The target is a GntR-family transcriptional regulator from Clostridium, or one domain of it: MIKIIFDSETPIYLQLKNEIIKAIARGELEDGESLPSIRDLSVDIGVNLHTINKAYNLLKDEGYLIIDRRKGAIVNIKKNSKEEFIKSIDEDIEVFVSSCICKGVSKNEINKIISDKYDFIKK

The starting binder is an antibody Fv: VH: QVQLVQSGAEVKKPGASVKVSCKASGYSFSRFLINWMRQAPGQGLEWMGWILTKNRKTTYADKFQGRVTFTLDTSISTAYMELSRLRSDDTAVYYCARLIYDSRTGDSTEIWGQGTLVTVSS VL: DVVMTQSPLSLPVTLGQPASISCRSSQSPSKYFTNTLPHWYLQKPGQSPQLLIYEVSNRASGVPDRFSGSGSGTDFTLKISRVEAEDVGVYYCMQLAALRRTFGQGTKLEIK

A model of the two together, with the target as the first chain:
């Protein structure tokens, strides 16, 4: 389940986007599953429609859902998106690794952290 | 040591207004959702509304709409609740509260002020 | 708005015996978000309410493990496995919808 932290420095739309990605990765939201309507979510958690719509559009643009005129937002992992994704994060990964080196985090330490995250998310 | 310390008890006549303060300490004031509740003698808890300290956005319970105002003084980390046109059935203990989420542990806690007794009598 | 209905409203219990308090919501919490999951509070005599259980079943820091929460859909339960003298007070359930808080009526727990 997803939790929104109203007193976080992270914008609500970005929290929502990130939490949906994590829920899909954990299998809590399955491919082809309908997400709640923007209106229903706004009523449930008290976040304005614009904020929710922004999160859903980012998820669509990043290949995690499609928008259907009748069914609303549907989880849809873009087929064959792996290579495109890896290419798109190359610079971000280089900056991340550089930050680890600057802060004295060894390759073995960061590899363990990443491995632990995979184990946690996949169960 | 997060604390919410409220102003002292007040005695008011019908038709007056009261302003209760809620001072936060031990943490940043600028990012919190402050809830206000009240409890009449021998009665249950009643939600009055909230104020978001970030942008001063407010929501009031319908029962209090038009009579209650929430404000902030961020320079002294203090939230205020003002209730106008007081009636004898506004006699209650008034509370402020905020939820604290610890992102490291995933735990939630909620800190309540000690309460402020407001007595409305002629 | 959501309506939270507690049962019983008065709960006399013999010291050391179990206690159970029910709370029924007029509106099921969100399937997707923990933000709308009910909480339980204890107000001891002369004190402010304190958070006891958050999000149905999680004990707040410092709450003894004799307290447990459960439930799903619209029906939620607080259980005390063995009542102690310090457990006396009024118990409230509370649910959020659109950041609006709705409390149950309260259950006064007393030692027989």
């Amino acid at each position: 389940m997803i939790k929104i932290i109203f007193d976080s420095e992270t914008p609500i739309y970005l929290q929502l986007k990130n939490e949906i990605i994590k829920a899909i990765a954990r299998g809590e939201l399955e491919d082809g599953e309908s997400l709640p309507s923007i209106r229903d979510l706004s009523v449930d958690i008290g976040v304005n429609l614009h904020t929710i719509n922004k999160a859903y559009n980012l998820l669509k643009d990043e290949g995690y859902l499609i928008i259907d005129r009748r069914k609303g937002a549907i989880v849809n992992i873009k087929k064959n998106s792996k290579e495109e994704f890896i290419k798109s994060i190359d610079e971000d990964i280089e900056v991340f690794v550089s930050s680890c080196i600057c802060k004295g985090v060894s390759k073995n330490e960061i590899n363990k952290i990443i491995s632990d995250k995979y184990d946690f998310i996949k169960k | 040591q997060v604390q919410l310390v409220q102003s002292g008890a007040e005695v008011k006549k019908p038709g007056a207004s009261v302003k209760v303060s809620c001072k936060a300490s031990g943490y940043s004031f600028s990012r919190f959702l402050i809830n206000w509740m009240r409890q009449a003698p021998g009665q249950g808890l009643e939600w009055m509304g909230w104020i978001l300290t970030k942008n001063r956005k407010t929501t009031y319970a319908d029962k209090f709409q038009g009579r209650v105002t929430f404000t902030l003084d961020t320079s002294i980390s203090t939230a205020y609740m003002e209730l106008s046109r007081l009636r004898s059935d506004d006699t209650a203990v008034y509370y402020c509260a905020r939820l604290i989420y610890d992102s490291r542990t995933g735990d939630s806690t909620e800190i309540w002020g000690q309460g402020t007794l407001v007595t409305v009598s002629s | 708005d959501v309506v939270m209905t507690q049962s019983p409203l008065s709960l006399p219990v013999t010291l050391g015996q179990p206690a159970s308090i029910s709370c029924r919501s007029s509106q099921s919490p969100s399937k997707y978000f923990t933000n709308t999951l009910p909480h339980w509070y204890l107000q001891k005599p002369g004190q402010s309410p304190q958070l006891l259980i958050y999000e149905v079943s999680n004990r707040a820091s410092g709450v003894p493990d004799r307290f447990s929460g459960s439930g799903s859909g619209t029906d939620f339960t607080l259980k005390i496995s063995r009542v102690e003298a310090e457990d006396v007070g009024v118990y409230y359930c509370m649910q959020l919808a659109a950041l609006r808080r709705t409390f149950g009526q309260g259950t006064k727990l007393e030692i027989k």

HC and LC mark the binder's heavy and light chains, each numbered sequentially. The site combines the target's N-terminal stretch, Met1 to Glu9, with a hydrophobic patch around its Leu16, Leu41 and Ile45. CDR-L1 hydrogen-bonds to the backbone of that stretch and reaches into the patch. All complexes here are modeled, so contacts and outcomes are predictions rather than measurements. Each design is compared with the parent, the best sequence so far.

What does HC p.Leu99Gly + LC p.Tyr32Arg + LC p.Thr36Leu do? Predicted binding is far weaker. LC Tyr32 lay against target Leu29 and Pro36, a nonpolar surface that may not welcome arginine. However, the new complex cannot be modeled reliably, and any of the three replacements could be responsible.

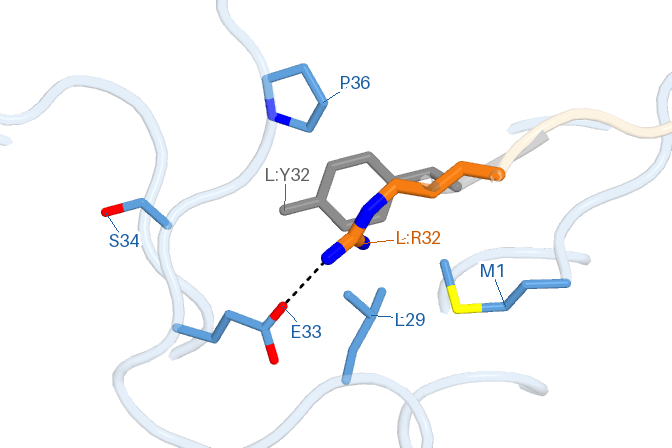
LC p.Tyr32Arg near target Leu29, Ser34 and Pro36, with the old side chain gray, the new one orange and target residues blue. The close-ups each come from a single predicted structure, whose polar contacts are dashed; some don't hold up in repeat predictions, and the text doesn't count them.

How about LC p.Asn35Val alone? It is predicted to weaken binding greatly. The asparagine hydrogen-bonded to the backbone of target Ile4, which a valine side chain cannot do. That is a plausible cause, though no dependable pose emerges to check it.

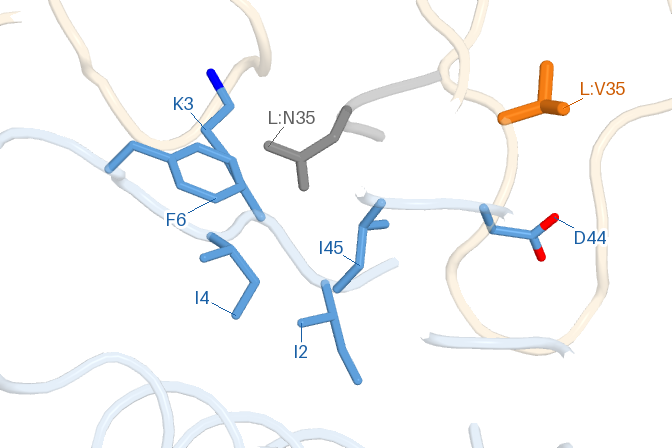
LC p.Asn35Val, laid onto the parent's pose, near target Ile2, Ile4 and Ile45.

What happens with LC p.Thr34Val? This design is predicted to bind better and becomes the parent. Valine keeps the backbone hydrogen bond to target Ile2 and the contact with Met1, and adds packing against Lys3. A methyl in place of a hydroxyl probably suits the nonpolar stem of that lysine. Other contacts shift too, with HC Tyr101 gaining a backbone bond to target Phe6.

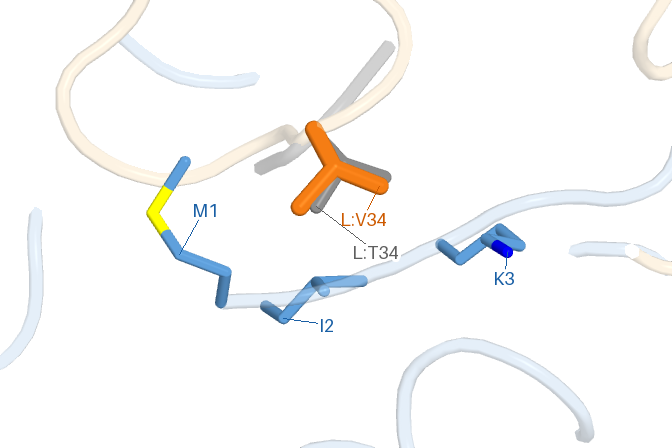
LC p.Thr34Val beside target Met1, Ile2 and Lys3.

Where does HC p.Arg31Ser + LC p.Phe33Leu + LC p.Leu96Val lead? It underperforms in silico. LC Leu33 loses the ring's contacts with target Ile4 and Leu41, LC Val96 no longer holds target Phe6, and HC Ser31 gives up a hydrogen bond to target Ser8. All three smaller side chains surrender something, so the cost may be shared.

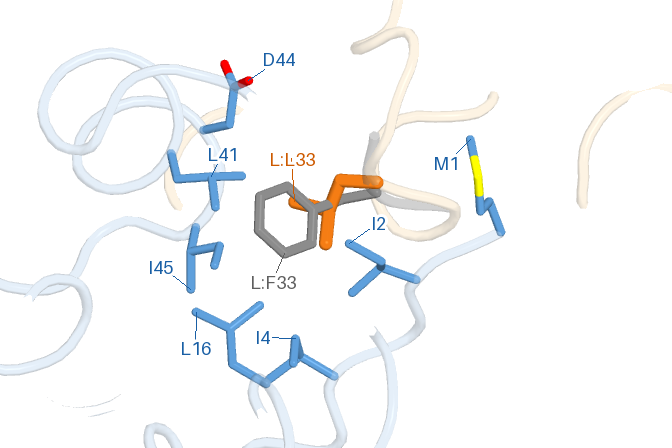
LC p.Phe33Leu among target Ile2, Ile4, Leu41 and Ile45.

And HC p.Asp102Gly + LC p.Phe33Leu + LC p.Glu55Arg? The combination is expected to hurt badly. LC Leu33 sheds the same contacts as before, and the salt bridge from LC Glu55 to target Lys3 disappears. Putting a positive charge near that lysine may explain the steeper fall, although its effect is not isolated.

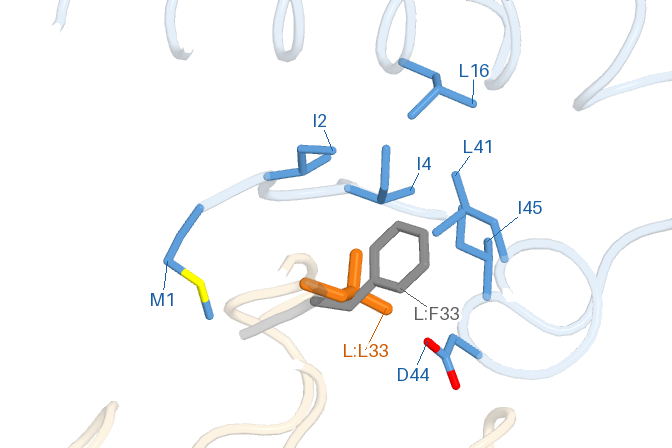
LC p.Phe33Leu in this design, with target Ile4, Leu16, Leu41 and Asp44.

How does HC p.Arg31Lys + HC p.Arg98Lys + LC p.Asn35Trp fare? It is predicted to bind far worse, and its placement on the target is uncertain. In the parent, HC Arg98 forms a salt bridge with target Asp7. Both lysines preserve charge, whereas tryptophan replaces a small amide with a bulky ring. Given the valine result, LC position 35 is the leading suspect.

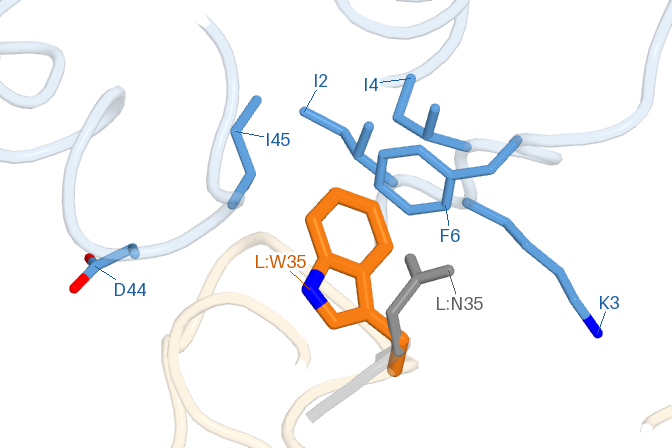
LC p.Asn35Trp near target Ile4, Phe6 and Ile45.

What should we expect from HC p.Phe32Leu + LC p.Tyr32Phe + LC p.Ala60Val? Predicted binding is stronger, and all three replacements pass into the parent. LC Phe32 retains tyrosine's contacts and adds packing against target Ile2, Ile20 and Leu29, perhaps because a ring without a hydroxyl settles more easily among nonpolar residues. HC position 32 only grazes target Asp7 and LC position 60 makes no lasting contact, so LC Phe32 is the likeliest contributor, though it is not tested alone.

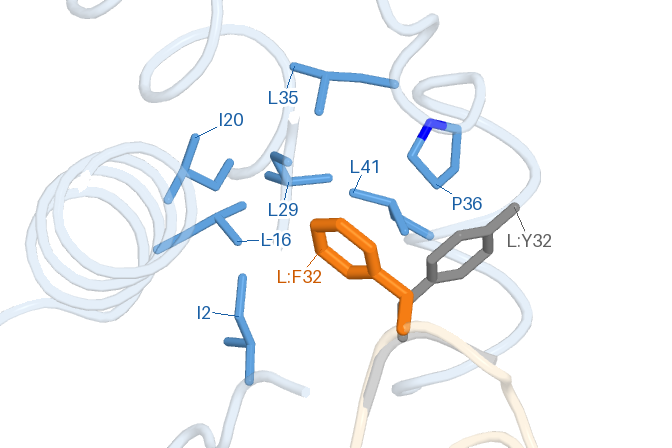
LC p.Tyr32Phe among target Ile2, Ile20, Leu29, Pro36 and Leu41.

What follows from HC p.Arg31Lys + HC p.Tyr101Val + LC p.Ala98Trp? This design underperforms by a wide margin in silico. LC Ala98 made a backbone hydrogen bond with target Asp44, and with tryptophan it is gone, possibly because the bulk displaces the loop. HC Val101 also loses target Lys3, and HC Lys31 loses target Asp7, so no single cause can be assigned.

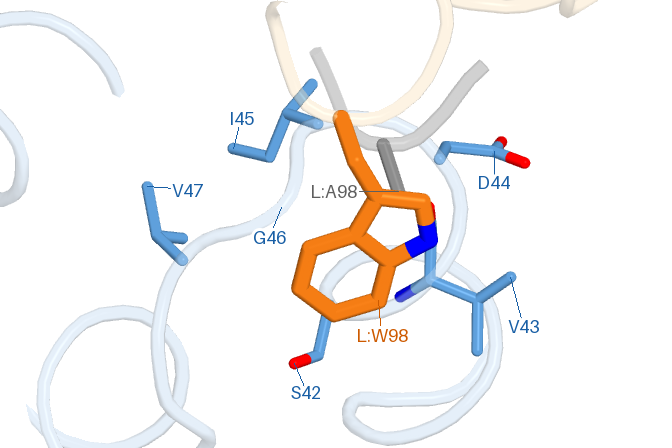
LC p.Ala98Trp beside target Val43, Asp44 and Gly46.

Now, what about HC p.Leu32Ile? Predicted binding is essentially unchanged, and the parent stays. Either isomer merely brushes target Asp7, which presumably gives the difference in branching little to act on.

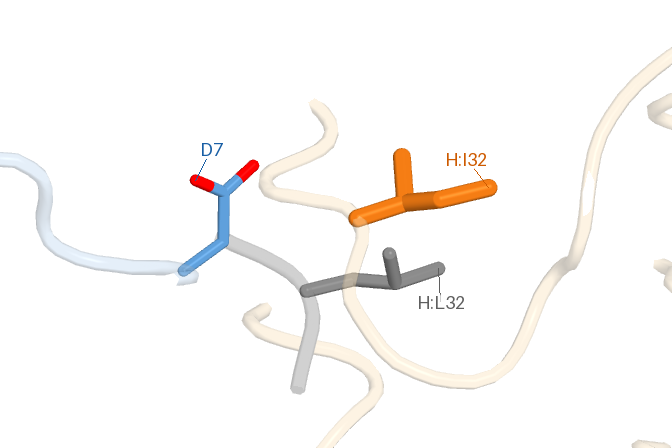
HC p.Leu32Ile near target Asp7.

What comes of LC p.Leu37Val + LC p.Tyr54Gly + LC p.Leu99Ser? Together they are predicted to weaken binding. Packing fades between LC position 37 and target Met1, and between LC position 99 and target Phe6, while glycine removes a framework ring near target Lys3. New HC contacts with target Asp7 and Ser8 apparently do not make up for the lost hydrophobic cover.

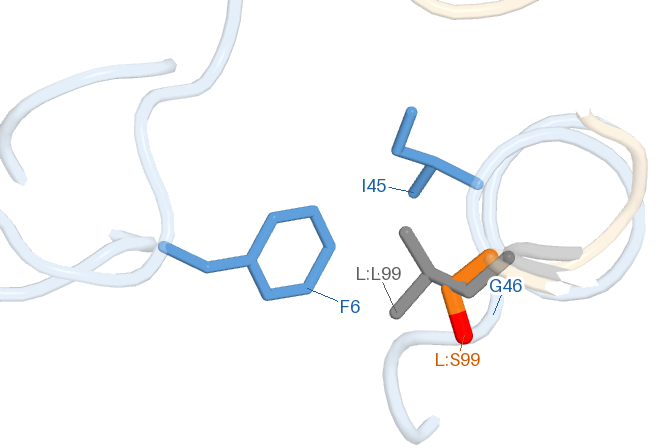
LC p.Leu99Ser near target Phe6, Ile45 and Gly46.

How does LC p.Phe33Met compare? It is predicted to bind worse. Methionine still meets target Ile2, Ile4, Leu41 and Ile45, but misses Leu16 and Asp44. Hydrophobicity alone seems insufficient here: a flat, rigid ring probably fills the space better than a flexible chain, a reading that also fits both leucine designs.

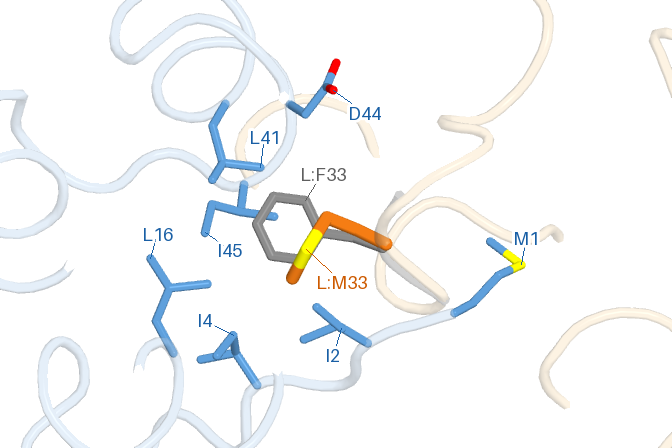
LC p.Phe33Met among target Ile4, Leu16, Leu41 and Asp44.

What is the effect of HC p.Leu33Ile + HC p.Leu52His + LC p.Phe32Trp? These replacements are expected to hurt. Both new HC residues engage target Phe6, yet LC Trp32 stops packing against target Ile2 and Ile20. The larger ring may fit less deeply than phenylalanine, though the accompanying replacements leave that open.

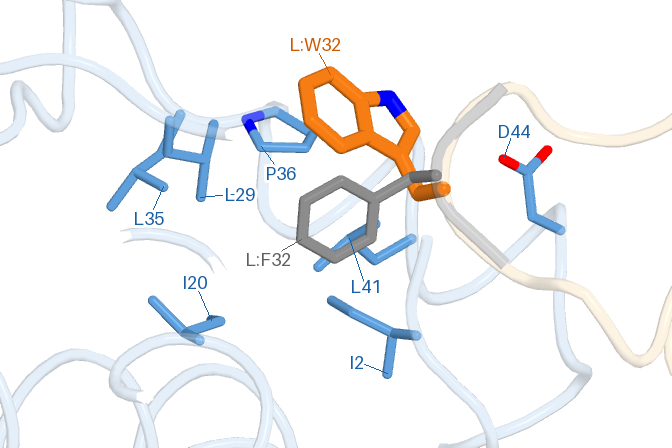
LC p.Phe32Trp near target Ile2, Ile20, Leu29 and Pro36.

Where does HC p.Arg31Asn land? It comes out about level in silico and is not carried forward. Asparagine hydrogen-bonds to the backbone of target Asp7 and Ser8 but drops arginine's contact with Glu9, so gains and losses may cancel.

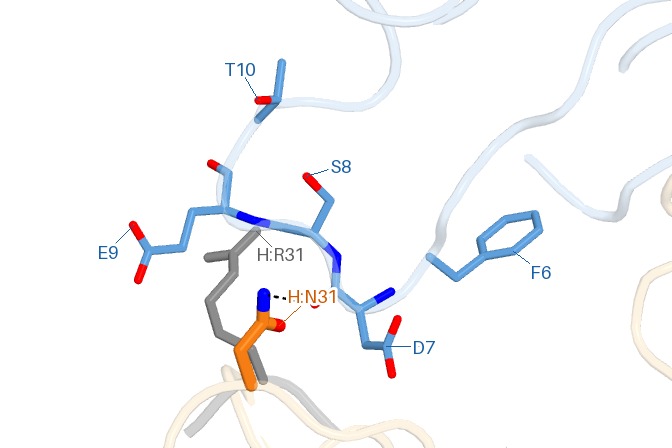
HC p.Arg31Asn beside target Asp7, Ser8 and Glu9.

What does LC p.Leu99Met bring? It is predicted to strengthen binding and is kept. Methionine rests against target Phe6 as leucine did, so the local contacts do not explain the gain. Its flexibility may permit a small adjustment, since HC Leu52 now meets target Asp7 and HC Lys54 bonds to the backbone of target Ser8.

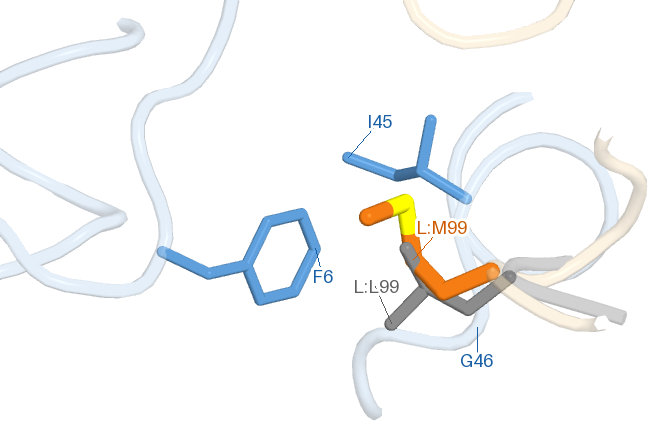
LC p.Leu99Met near target Phe6, Ile45 and Gly46.

The best design overall carries HC p.Phe32Leu + LC p.Tyr32Phe + LC p.Thr34Val + LC p.Ala60Val + LC p.Leu99Met. Its interface is modeled with confidence, and its predicted binding is far stronger than that of the start: VH: QVQLVQSGAEVKKPGASVKVSCKASGYSFSRLLINWMRQAPGQGLEWMGWILTKNRKTTYADKFQGRVTFTLDTSISTAYMELSRLRSDDTAVYYCARLIYDSRTGDSTEIWGQGTLVTVSS VL: DVVMTQSPLSLPVTLGQPASISCRSSQSPSKFFVNTLPHWYLQKPGQSPQLLIYEVSNRVSGVPDRFSGSGSGTDFTLKISRVEAEDVGVYYCMQLAAMRRTFGQGTKLEIK

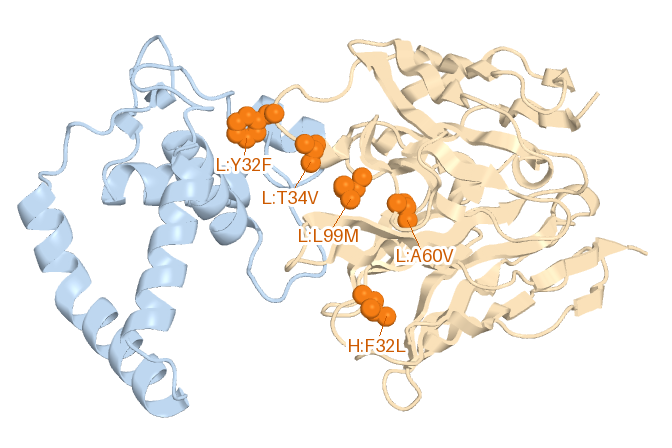
The whole final complex, with the target pale blue, the binder pale orange and side chains that differ from the start as orange spheres.

So what does this target want? The predictions favor a CDR-L1 that pairs with the target's N-terminal backbone while filling the hydrophobic patch: phenylalanines at LC positions 32 and 33, valine at 34, and a small hydrogen-bonding asparagine at 35. They also favor LC Met99 against target Phe6. Less directly, they support keeping LC Ala98 small beside target Asp44, LC Leu37 against target Met1, HC Tyr101 against target Lys3, and complementary charges, with LC Glu55 facing target Lys3 and HC Arg98 facing target Asp7. HC positions 31 and 32 allow some latitude. The things to avoid appear to be charge or extra bulk at LC position 32, loss of the ring at 33, hydrophobic substitutes at 35, a positive charge at 55 and a large side chain at 98.